Q: The target is a histidine kinase from Cellulomonas carbonis, with the sequence: MEAEAPFVCDGVPARGAELLTGIEDPEVEQTGERESEFWTFRCAVLDGDGDTVLSVLWQTIEGHGWGAPQEYRDELSETQNAVAIEADAPGGGYVTGPARRPNGRWVCDDSRMVHVELFETVEGRDGFEDVARFVESLVPWTCGGEEFPEAEES

The starting minibinder is: GKFKLVEKKIEEGERVYKYKKDDISVEIKAIRKDKFYLTYLRIKDESEGYELDLAYKLPKELIKDNNYILSVVIDEMKKFFGDEVKDYLDKIQ

Predicted starting complex, target first:
């Protein structure tokens, strides 16, 4: 899954969003902030009725909340239907949930996490695989040293 | 039905509340900081294999040990997380 410009929201590649949702040039809603040690930043991709069909949420997990990063990953691995996301990157993650509503999470070693939720799968596509590849494409600016990309003027 | 409080643990600087209704469980963990509670909301729906974990900073005056803490936390989380979470959180209230 390509993780290159253009972006529909900061950090969210347009091509990936269109592939997962089946919606070309979708409307989005972007909220939150990333300018402190505590990230809470959200992008919602909307359908023609204004309902969210894809959600991307970046959060900081402190070690006392849901545990240290490894403890949180261990809990995810025990969640129903959990499938490890195969990526050669720091941290780890899983796709979980029912096949029709896959949820992908990648938890960094330093308490950052991205949570992708796909609310409706595209007919004929493997939603778990799609979400896994999409989450993997976000890791460079979630956990890595790459600068968080900004969306184009819309 | 209503969510029933099934566990409550209050320690220095940390409060934990667990609720259950049918196959849905809700956990609130509030960790005291100097000017706010770092507040975690975990929702699990075992019938659908669904789990939602949200964290946000809430003013200390909103986090009180009383019968309203669940609804207060949910209302504040809804202000930030928008419609994709709102409909699900409405089922909790």
């Amino acid at each position: 899954m390509e993780a290159e410009a253009p972006f529909v929201c900061d950090g969210v590649p347009a091509r990936g969003a269109e592939l997962l949702t089946g919606i070309e040039d979708p409307e989005v809603e972007q909220t939150g902030e990333r300018e402190s040690e505590f990230w809470t930043f959200r992008c919602a991709v909307l359908d023609g009725d204004g309902d969210t069909v894809l959600s991307v949420l970046w959060q900081t997990i402190e070690g006392h909340g849901w545990g240290a990063p490894q403890e949180y990953r261990d809990e995810l691995s025990e969640t129903q239907n959990a499938v490890a996301i195969e990526a050669d990157a720091p941290g780890g993650g899983y796709v979980t949930g029912p096949a029709r509503r896959p949820n992908g999470r990648w938890v960094c070693d330093d308490s950052r996490m991205v949570h992708v939720e796909l609310f409706e799968t595209v007919e004929g596509r493997d939603g778990f695989e799609d979400v896994a590849r999409f989450v993997e494409s976000l890791v460079p600016w979630t956990c890595g040293g790459e600068e968080f990309p900004e969306a184009e003027e819309s | 039905g209503k969510f029933k409080l099934v566990e409550k643990k209050i320690e220095e600087g940390e409060r934990v509340y667990k609720y259950k209704k049918d196959d849905i469980s809700v956990e609130i963990k509030a960790i005291r900081k100097d000017k706010f509670y770092l507040t975690y909301l975990r929702i699990k729906d075992e019938s659908e294999g669904y789990e939602l974990d949200l964290a946000y900073k809430l003013p200390k005056e909103l986090i009180k040990d009383n019968n309203y803490i669940l609804s207060v936390v949910i209302d504040e989380m809804k202000k930030f997380f928008g419609d994709e979470v709102k409909d699900y959180l409405d089922k909790i209230q």

A: Every structure and binding outcome here is a prediction from modelling, not a measurement.

Q: Would you expect swapping the binder's leucine 41 to methionine and phenylalanine 80 to tyrosine to destabilise the complex?

A: No, predicted stability stays about the same. Either side chain at strand position 41 only grazes the target's Trp66. On the binder's helix, Tyr80 still rests against the target's Gly32 but loses the packing Phe80 had with Thr40. The starting design remains the current lead.

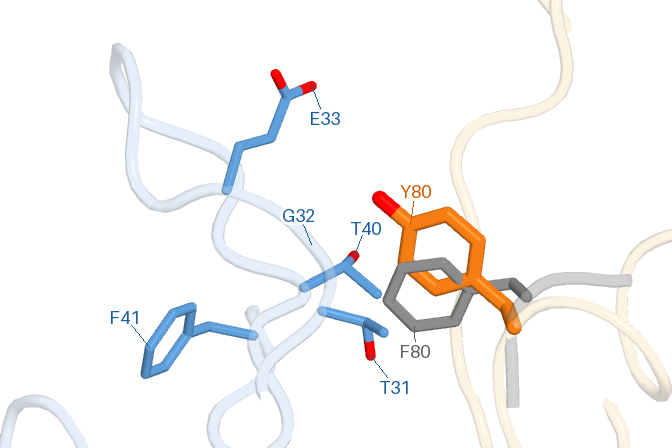
Phenylalanine 80 to tyrosine is shown near the target's Thr31, Gly32 and Thr40, with the old side chain gray, the new one orange and target residues blue. Throughout, dashed lines are the polar contacts of just the one model drawn; only those that persist from model to model count as bonds in the text.

Q: True or false: arginine 42 to isoleucine, glutamate 46 to arginine and leucine 54 to arginine together weaken binding.

A: True, predicted binding is far weaker, with no reliable placement on the target. The binder's Arg42 lay against the target's Trp66 and formed a salt bridge with Glu75, which isoleucine cannot do. Glu46 and Leu54 made only slight contact. Losing the arginine is a plausible cause, but the swaps cannot be separated.

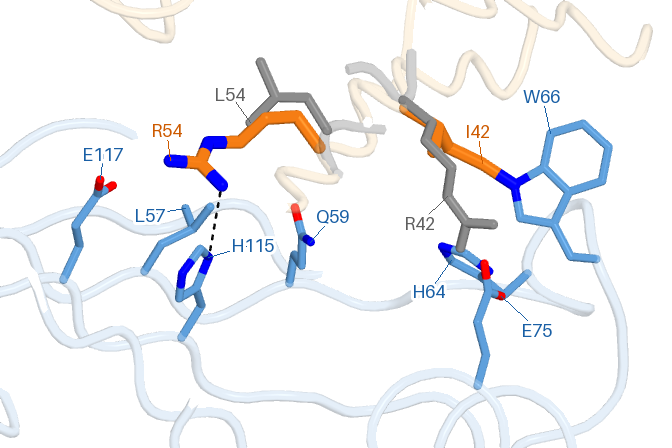
Leucine 54 to arginine and arginine 42 to isoleucine are shown with the target's Leu57, Gln59, Trp66 and Glu75.

Q: Judge leucine 41 to isoleucine, tyrosine 56 to glutamate and glycine 82 to alanine: does binding drop?

A: Yes, it is predicted to drop sharply, and the docking becomes uncertain. The original residues only brushed the target's Trp66, Thr40 and Arg42, respectively, so lost contacts explain little. A charge replacing the aromatic ring at strand position 56 might unsettle the binder itself.

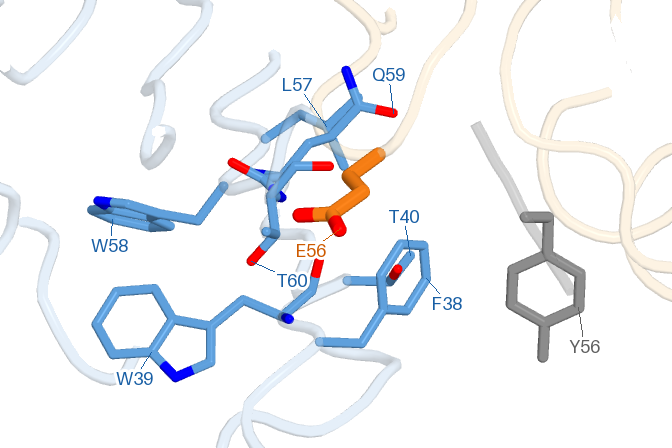
Tyrosine 56 to glutamate is laid onto the earlier design's pose, near the target's Phe38, Thr40 and Leu57.

Q: Should a variant with lysine 33 to alanine, alanine 55 to proline and phenylalanine 80 to alanine bind worse than the current lead?

A: Yes, far worse by prediction, with no convincing complex. The binder's Lys33, in a loop, paired with the target's Glu62, Ala55 made a backbone hydrogen bond to Gln59, and Phe80 covered Gly32 and Thr40. The alanines remove a charge and a ring, while proline lacks an amide hydrogen and suits strands poorly. Any of these could contribute.

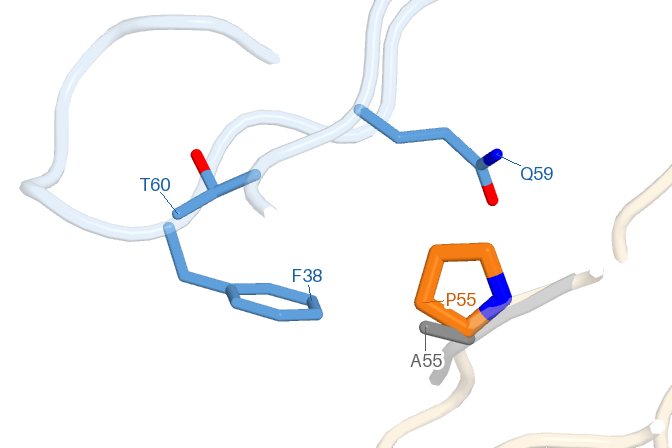
Alanine 55 to proline is laid onto the earlier design's pose, beside the target's Phe38, Gln59 and Thr60.

Q: Is tyrosine 50 to asparagine tolerated without loss of affinity?

A: Yes, predicted affinity is about unchanged. Tyr50, on a binder strand, packed against the target's Arg101 and Glu117 and hydrogen-bonded to the latter, whereas the shorter asparagine just reaches Pro98. New contacts elsewhere, including a salt bridge from the binder's Lys57 to the target's Glu33, may compensate. The swap is not kept.

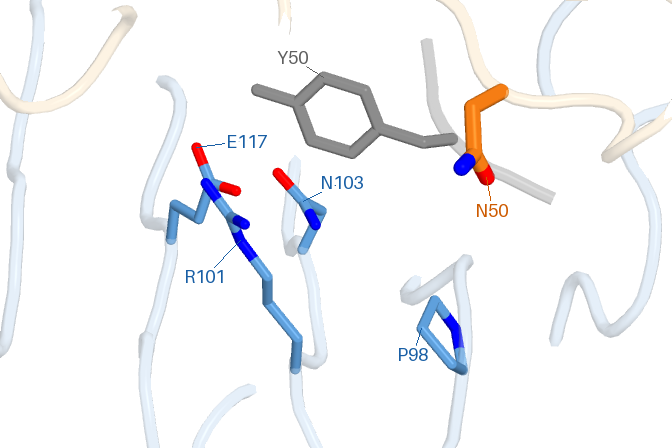
Tyrosine 50 to asparagine is shown with the target's Pro98, Arg101 and Glu117.

Q: Does glutamate 27 to phenylalanine make the binder hold the target more tightly?

A: No, modelled binding is essentially unchanged. Both side chains at this strand position lean on the target's Trp66, so a ring apparently adds little. The binder's Lys29 shifts its hydrogen bond from the backbone of the target's Gly65 to that of His64. The starting design still leads.

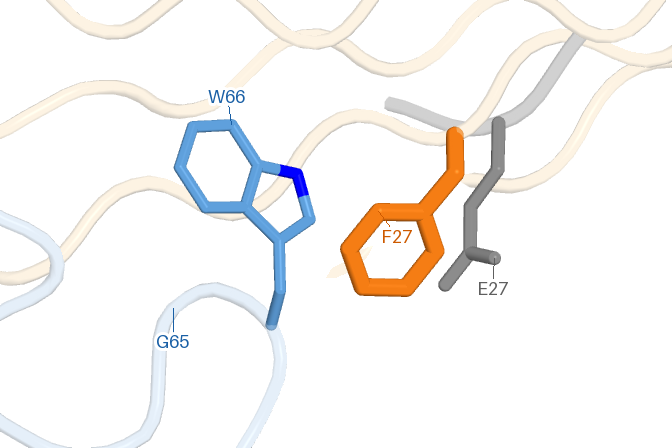
Glutamate 27 to phenylalanine is shown beside the target's Gly65 and Trp66.

Q: Would you expect glycine 82 to lysine to destabilise the complex?

A: No, the complex is predicted to be more stable. The glycine, in the loop after the binder's helix, scarcely met the target's Arg42. Lysine reaches the target's Glu29 and forms a salt bridge, a likely source of the gain. The binder's Phe80 also gains packing on the target's Arg42, and its Asp53 pairs with Arg105. This becomes the current lead.

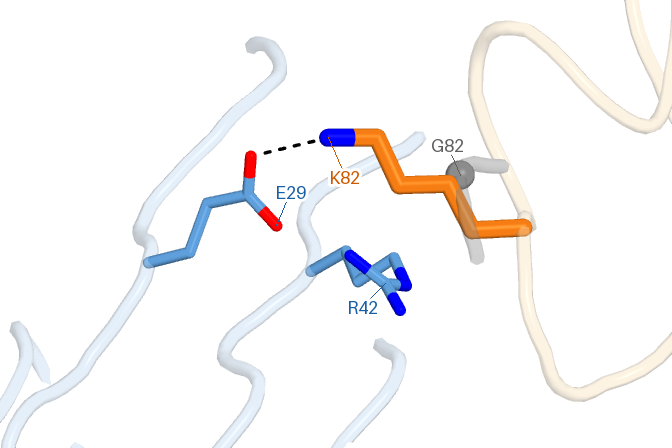
Glycine 82 to lysine is shown with the target's Glu29 and Arg42.

Q: True or false: arginine 42 to histidine with phenylalanine 81 to tyrosine makes a weaker binder.

A: True, it is predicted to be much weaker, with no dependable binding position. Histidine is shorter than arginine and mostly neutral, a poor partner for the target's Glu75. The binder's Phe81 sat against the target's Thr40 and Leu57, where an added hydroxyl may be hard to accommodate. Either swap could be responsible.

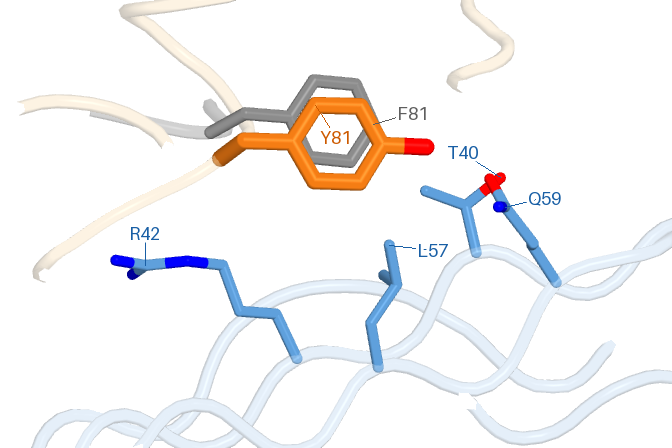
Phenylalanine 81 to tyrosine is laid onto the earlier design's pose, near the target's Thr40, Arg42 and Leu57.

Q: Judge glycine 49 to alanine with leucine 54 to valine: does binding drop?

A: No, it holds steady in the prediction. On the same binder strand, Ala49 turns a glancing contact into packing against the target's Gly97 and Pro98, while Val54, like leucine, only skims Leu57, Gln59 and Trp66. The binder's Glu51 loses its backbone hydrogen bond to the target's Arg105, perhaps offsetting the new packing. Neither swap is kept.

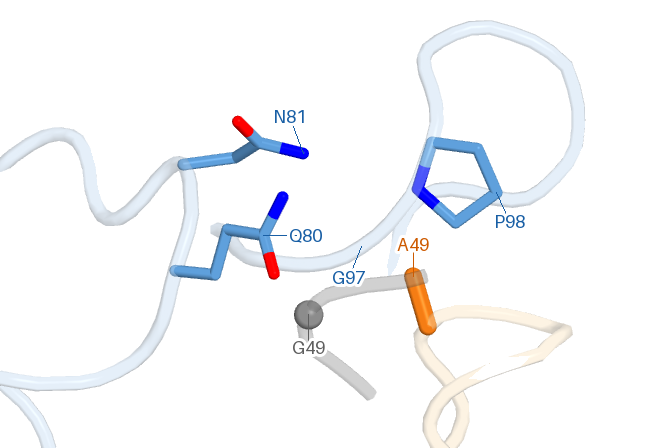
Glycine 49 to alanine is shown near the target's Gln80, Gly97 and Pro98.

Q: Should tyrosine 40 to arginine bind worse than the current lead?

A: Yes, it is expected to bind worse. Tyr40, on a binder strand, packed against the target's Gly65 and Trp66 and hydrogen-bonded to the backbone of Glu62. Arginine keeps Trp66 and bonds to the Gly65 backbone instead, but no longer packs on that glycine. This loop seems to prefer a flat ring to a flexible, charged chain.

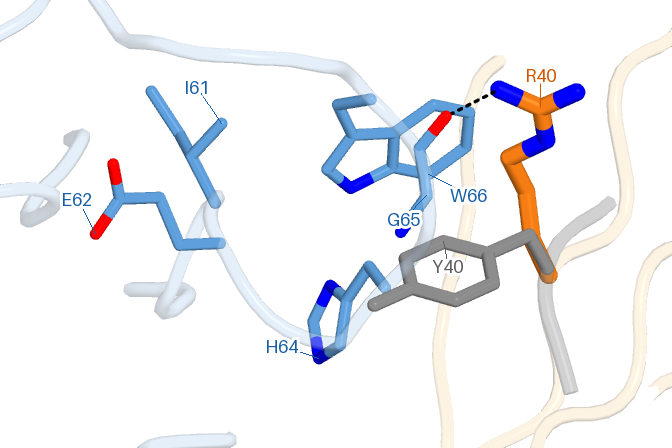
Tyrosine 40 to arginine is shown with the target's Glu62, Gly65 and Trp66.

Q: Are arginine 42 to alanine and tyrosine 50 to arginine tolerated without loss of affinity?

A: No, predicted affinity falls steeply, and no trustworthy arrangement emerges. Alanine cannot reach the target's Glu75 or cover Trp66 as the binder's Arg42 did. Tyr50 contacted the target's Pro98 and Glu117, but its earlier replacement was tolerated. That casts suspicion on position 42, though arginine at 50 could bring its own problems near the target's Arg101.

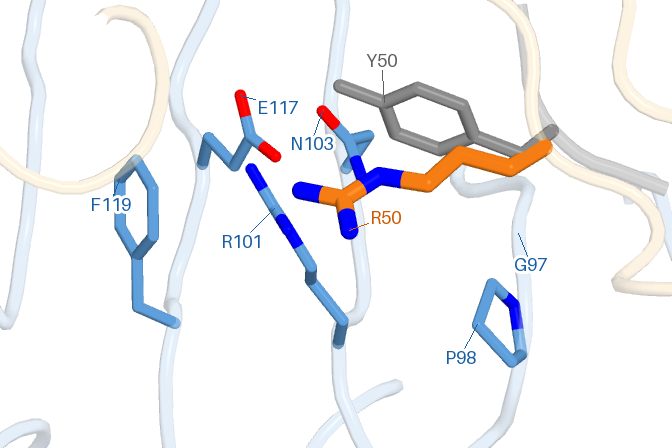
Tyrosine 50 to arginine is laid onto the earlier design's pose, near the target's Pro98, Arg101 and Glu117.

Q: Does glutamate 51 to aspartate with leucine 52 to lysine bind more tightly than the current lead?

A: No, predicted binding is weaker. Asp51 keeps the strand's backbone hydrogen bond to the target's Arg105 and avoids glutamate's close approach to the like-charged Glu75. Lys52 packs on the target's His115 and pairs with Glu117, both of which leucine hardly reached. These contacts look favourable and do not explain the loss, though stripping water from a lysine may cost more than its salt bridge repays.

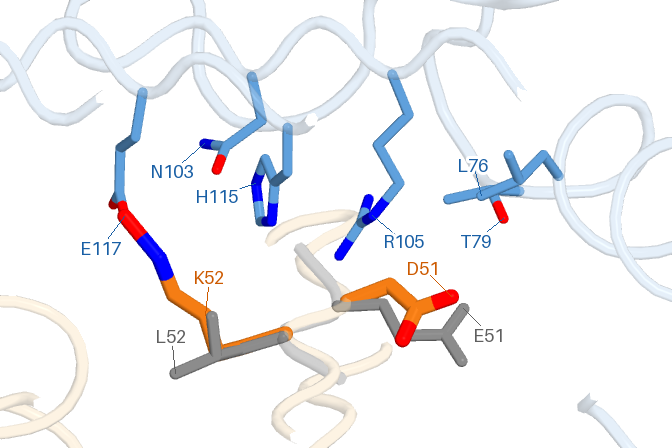
Glutamate 51 to aspartate and leucine 52 to lysine are shown with the target's Arg105, His115 and Glu117.

Q: Would you expect lysine 21 to leucine, phenylalanine 36 to lysine and tyrosine 40 to phenylalanine to destabilise the complex?

A: No, the prediction is a more stable complex. Strand positions 21 and 36 make no lasting target contact before or after. Phe40 gives up the hydrogen bond to the target's Glu62 backbone, but its packing extends from Gly65 and Trp66 to Gly63 and His64. That broader fit may explain the gain, although no swap is isolated. All three enter the current lead.

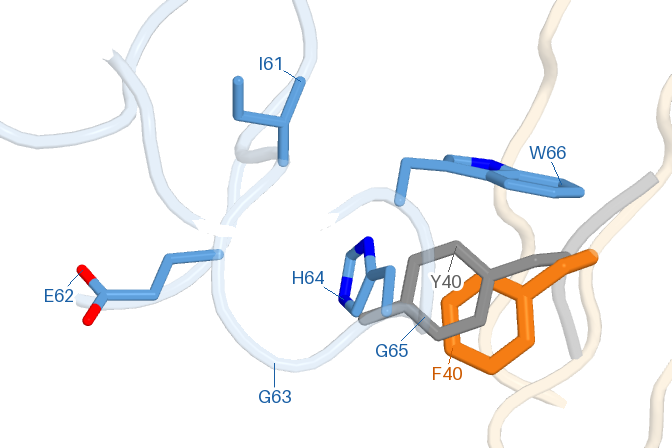
Tyrosine 40 to phenylalanine is shown along the target's Glu62, Gly63, His64, Gly65 and Trp66.

Q: True or false: phenylalanine 40 to tyrosine, glutamate 51 to aspartate and lysine 82 to glycine weaken binding.

A: True, modelled binding is far weaker. Tyr40 packs on the target's Glu62 and Trp66 but leaves Gly63 through Gly65. Gly82 forfeits the salt bridge to the target's Glu29, and the neighbouring Asp83 loses its hold on the target's Thr52. Asp51 gains a salt bridge with the target's Arg105 but sits close to negative Glu75. The reversals fit the earlier gains, though the blame cannot be divided.

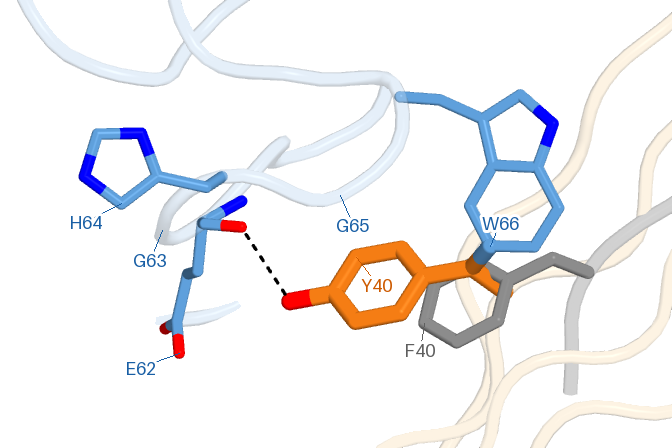
Phenylalanine 40 to tyrosine is shown with the target's Glu62, His64, Gly65 and Trp66.

Q: Judge lysine 36 to phenylalanine with glutamate 51 to leucine: does binding drop?

A: No, it is predicted to climb. Position 36 regains its original residue and stays clear of the target. Leu51 keeps the backbone hydrogen bond to the target's Arg105, which needs no particular side chain, and removing an acid near Glu75 may help. The binder's Glu48 gains packing on the target's Pro98, and its Asp53 gains a hydrogen bond to Trp66 while losing the salt bridge to Arg105. The swaps share the credit and form the new lead.

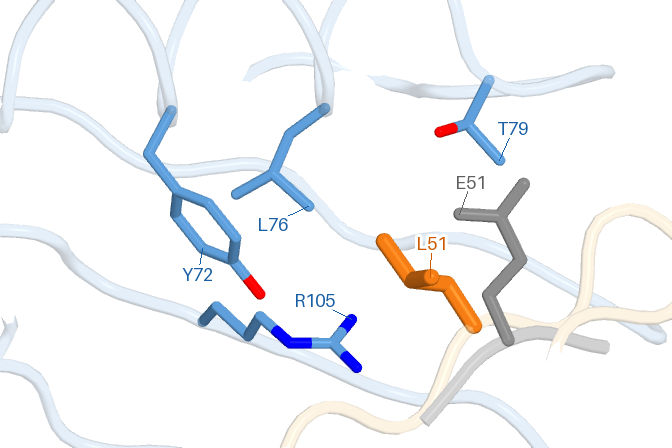
Glutamate 51 to leucine is shown with the target's Tyr72, Leu76, Thr79 and Arg105.

Q: Should glutamate 48 to glutamine, tyrosine 50 to alanine and phenylalanine 80 to tyrosine bind worse than the current lead?

A: Yes, predicted binding is worse. In a binder loop, neutral Gln48 loses the salt bridge to the target's Arg100 and the packing on Pro98. Ala50 gives up Pro98 and Glu117. Tyr80 keeps the ring's packing and adds hydrogen bonds to the backbone of the target's Thr31, Gly32 and Thr40. The losses around Pro98 probably outweigh those additions.

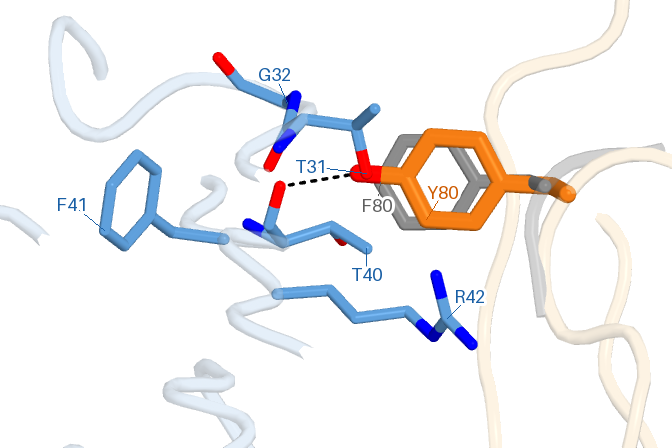
Phenylalanine 80 to tyrosine is shown with the target's Thr31, Gly32, Thr40 and Arg42.

Q: Are arginine 42 to glutamate and leucine 54 to glutamate tolerated without loss of affinity?

A: No, much of the predicted affinity is lost, along with any credible docking. Glutamate at 42 would face the target's Glu75 with a like charge in place of a salt bridge. Leu54 made only faint contact with the target's Leu57 and Gln59, but a charge near that leucine could also be costly.

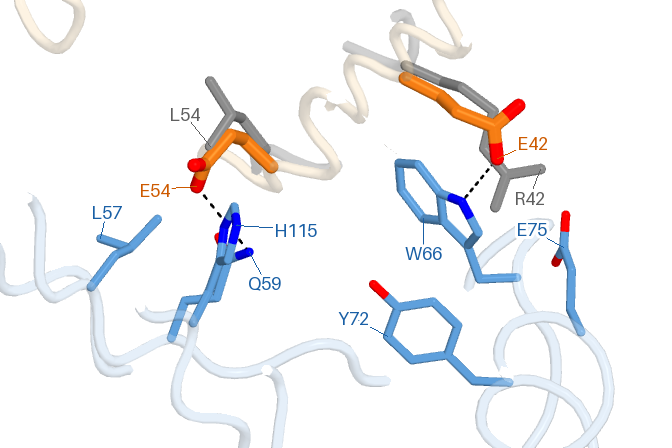
Arginine 42 to glutamate and leucine 54 to glutamate are shown with the target's Leu57, Gln59, Trp66 and Glu75.

Q: Which design is best overall?

A: The lead from round 15, predicted to bind far better than the start. It carries lysine 21 to leucine, tyrosine 40 to phenylalanine, glutamate 51 to leucine and glycine 82 to lysine, giving: GKFKLVEKKIEEGERVYKYKLDDISVEIKAIRKDKFYLTFLRIKDESEGYLLDLAYKLPKELIKDNNYILSVVIDEMKKFFKDEVKDYLDKIQ

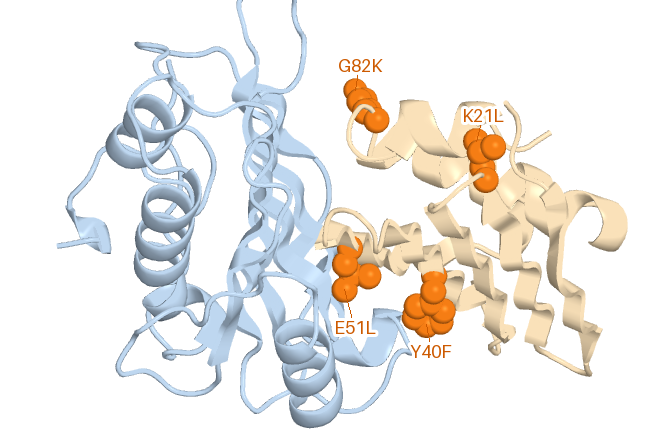
The whole final complex shows the target in pale blue, the binder in pale orange and side chains that differ from the start as orange spheres.

Q: What does this target want from a binder?

A: The predictions favour an aromatic ring at binder position 40, preferably phenylalanine, against the target's His64 to Trp66, and arginine at 42 spanning Trp66 and Glu75. Every variant lacking that arginine fares far worse, though each carries other swaps. Lysine at 82, pairing with the target's Glu29, is the one improvement seen in isolation.

They also favour backbone hydrogen bonds from binder positions 51, 53 and 55 to the target's Arg105 and Gln59, with leucine at 51 in the best design. Phenylalanines at 80 and 81 cover the target's patch around Thr40 and Leu57, while Glu48 and Tyr50 hold the region around Pro98. Position 27 accepts a ring, and 50 an asparagine, with little predicted change.

Avoid arginine at 40 and, more tentatively because these swaps come in groups, aspartate at 51, proline at 55, and charges at 52, 54 or 56. An added salt bridge or hydrogen bond does not by itself ensure better predicted binding.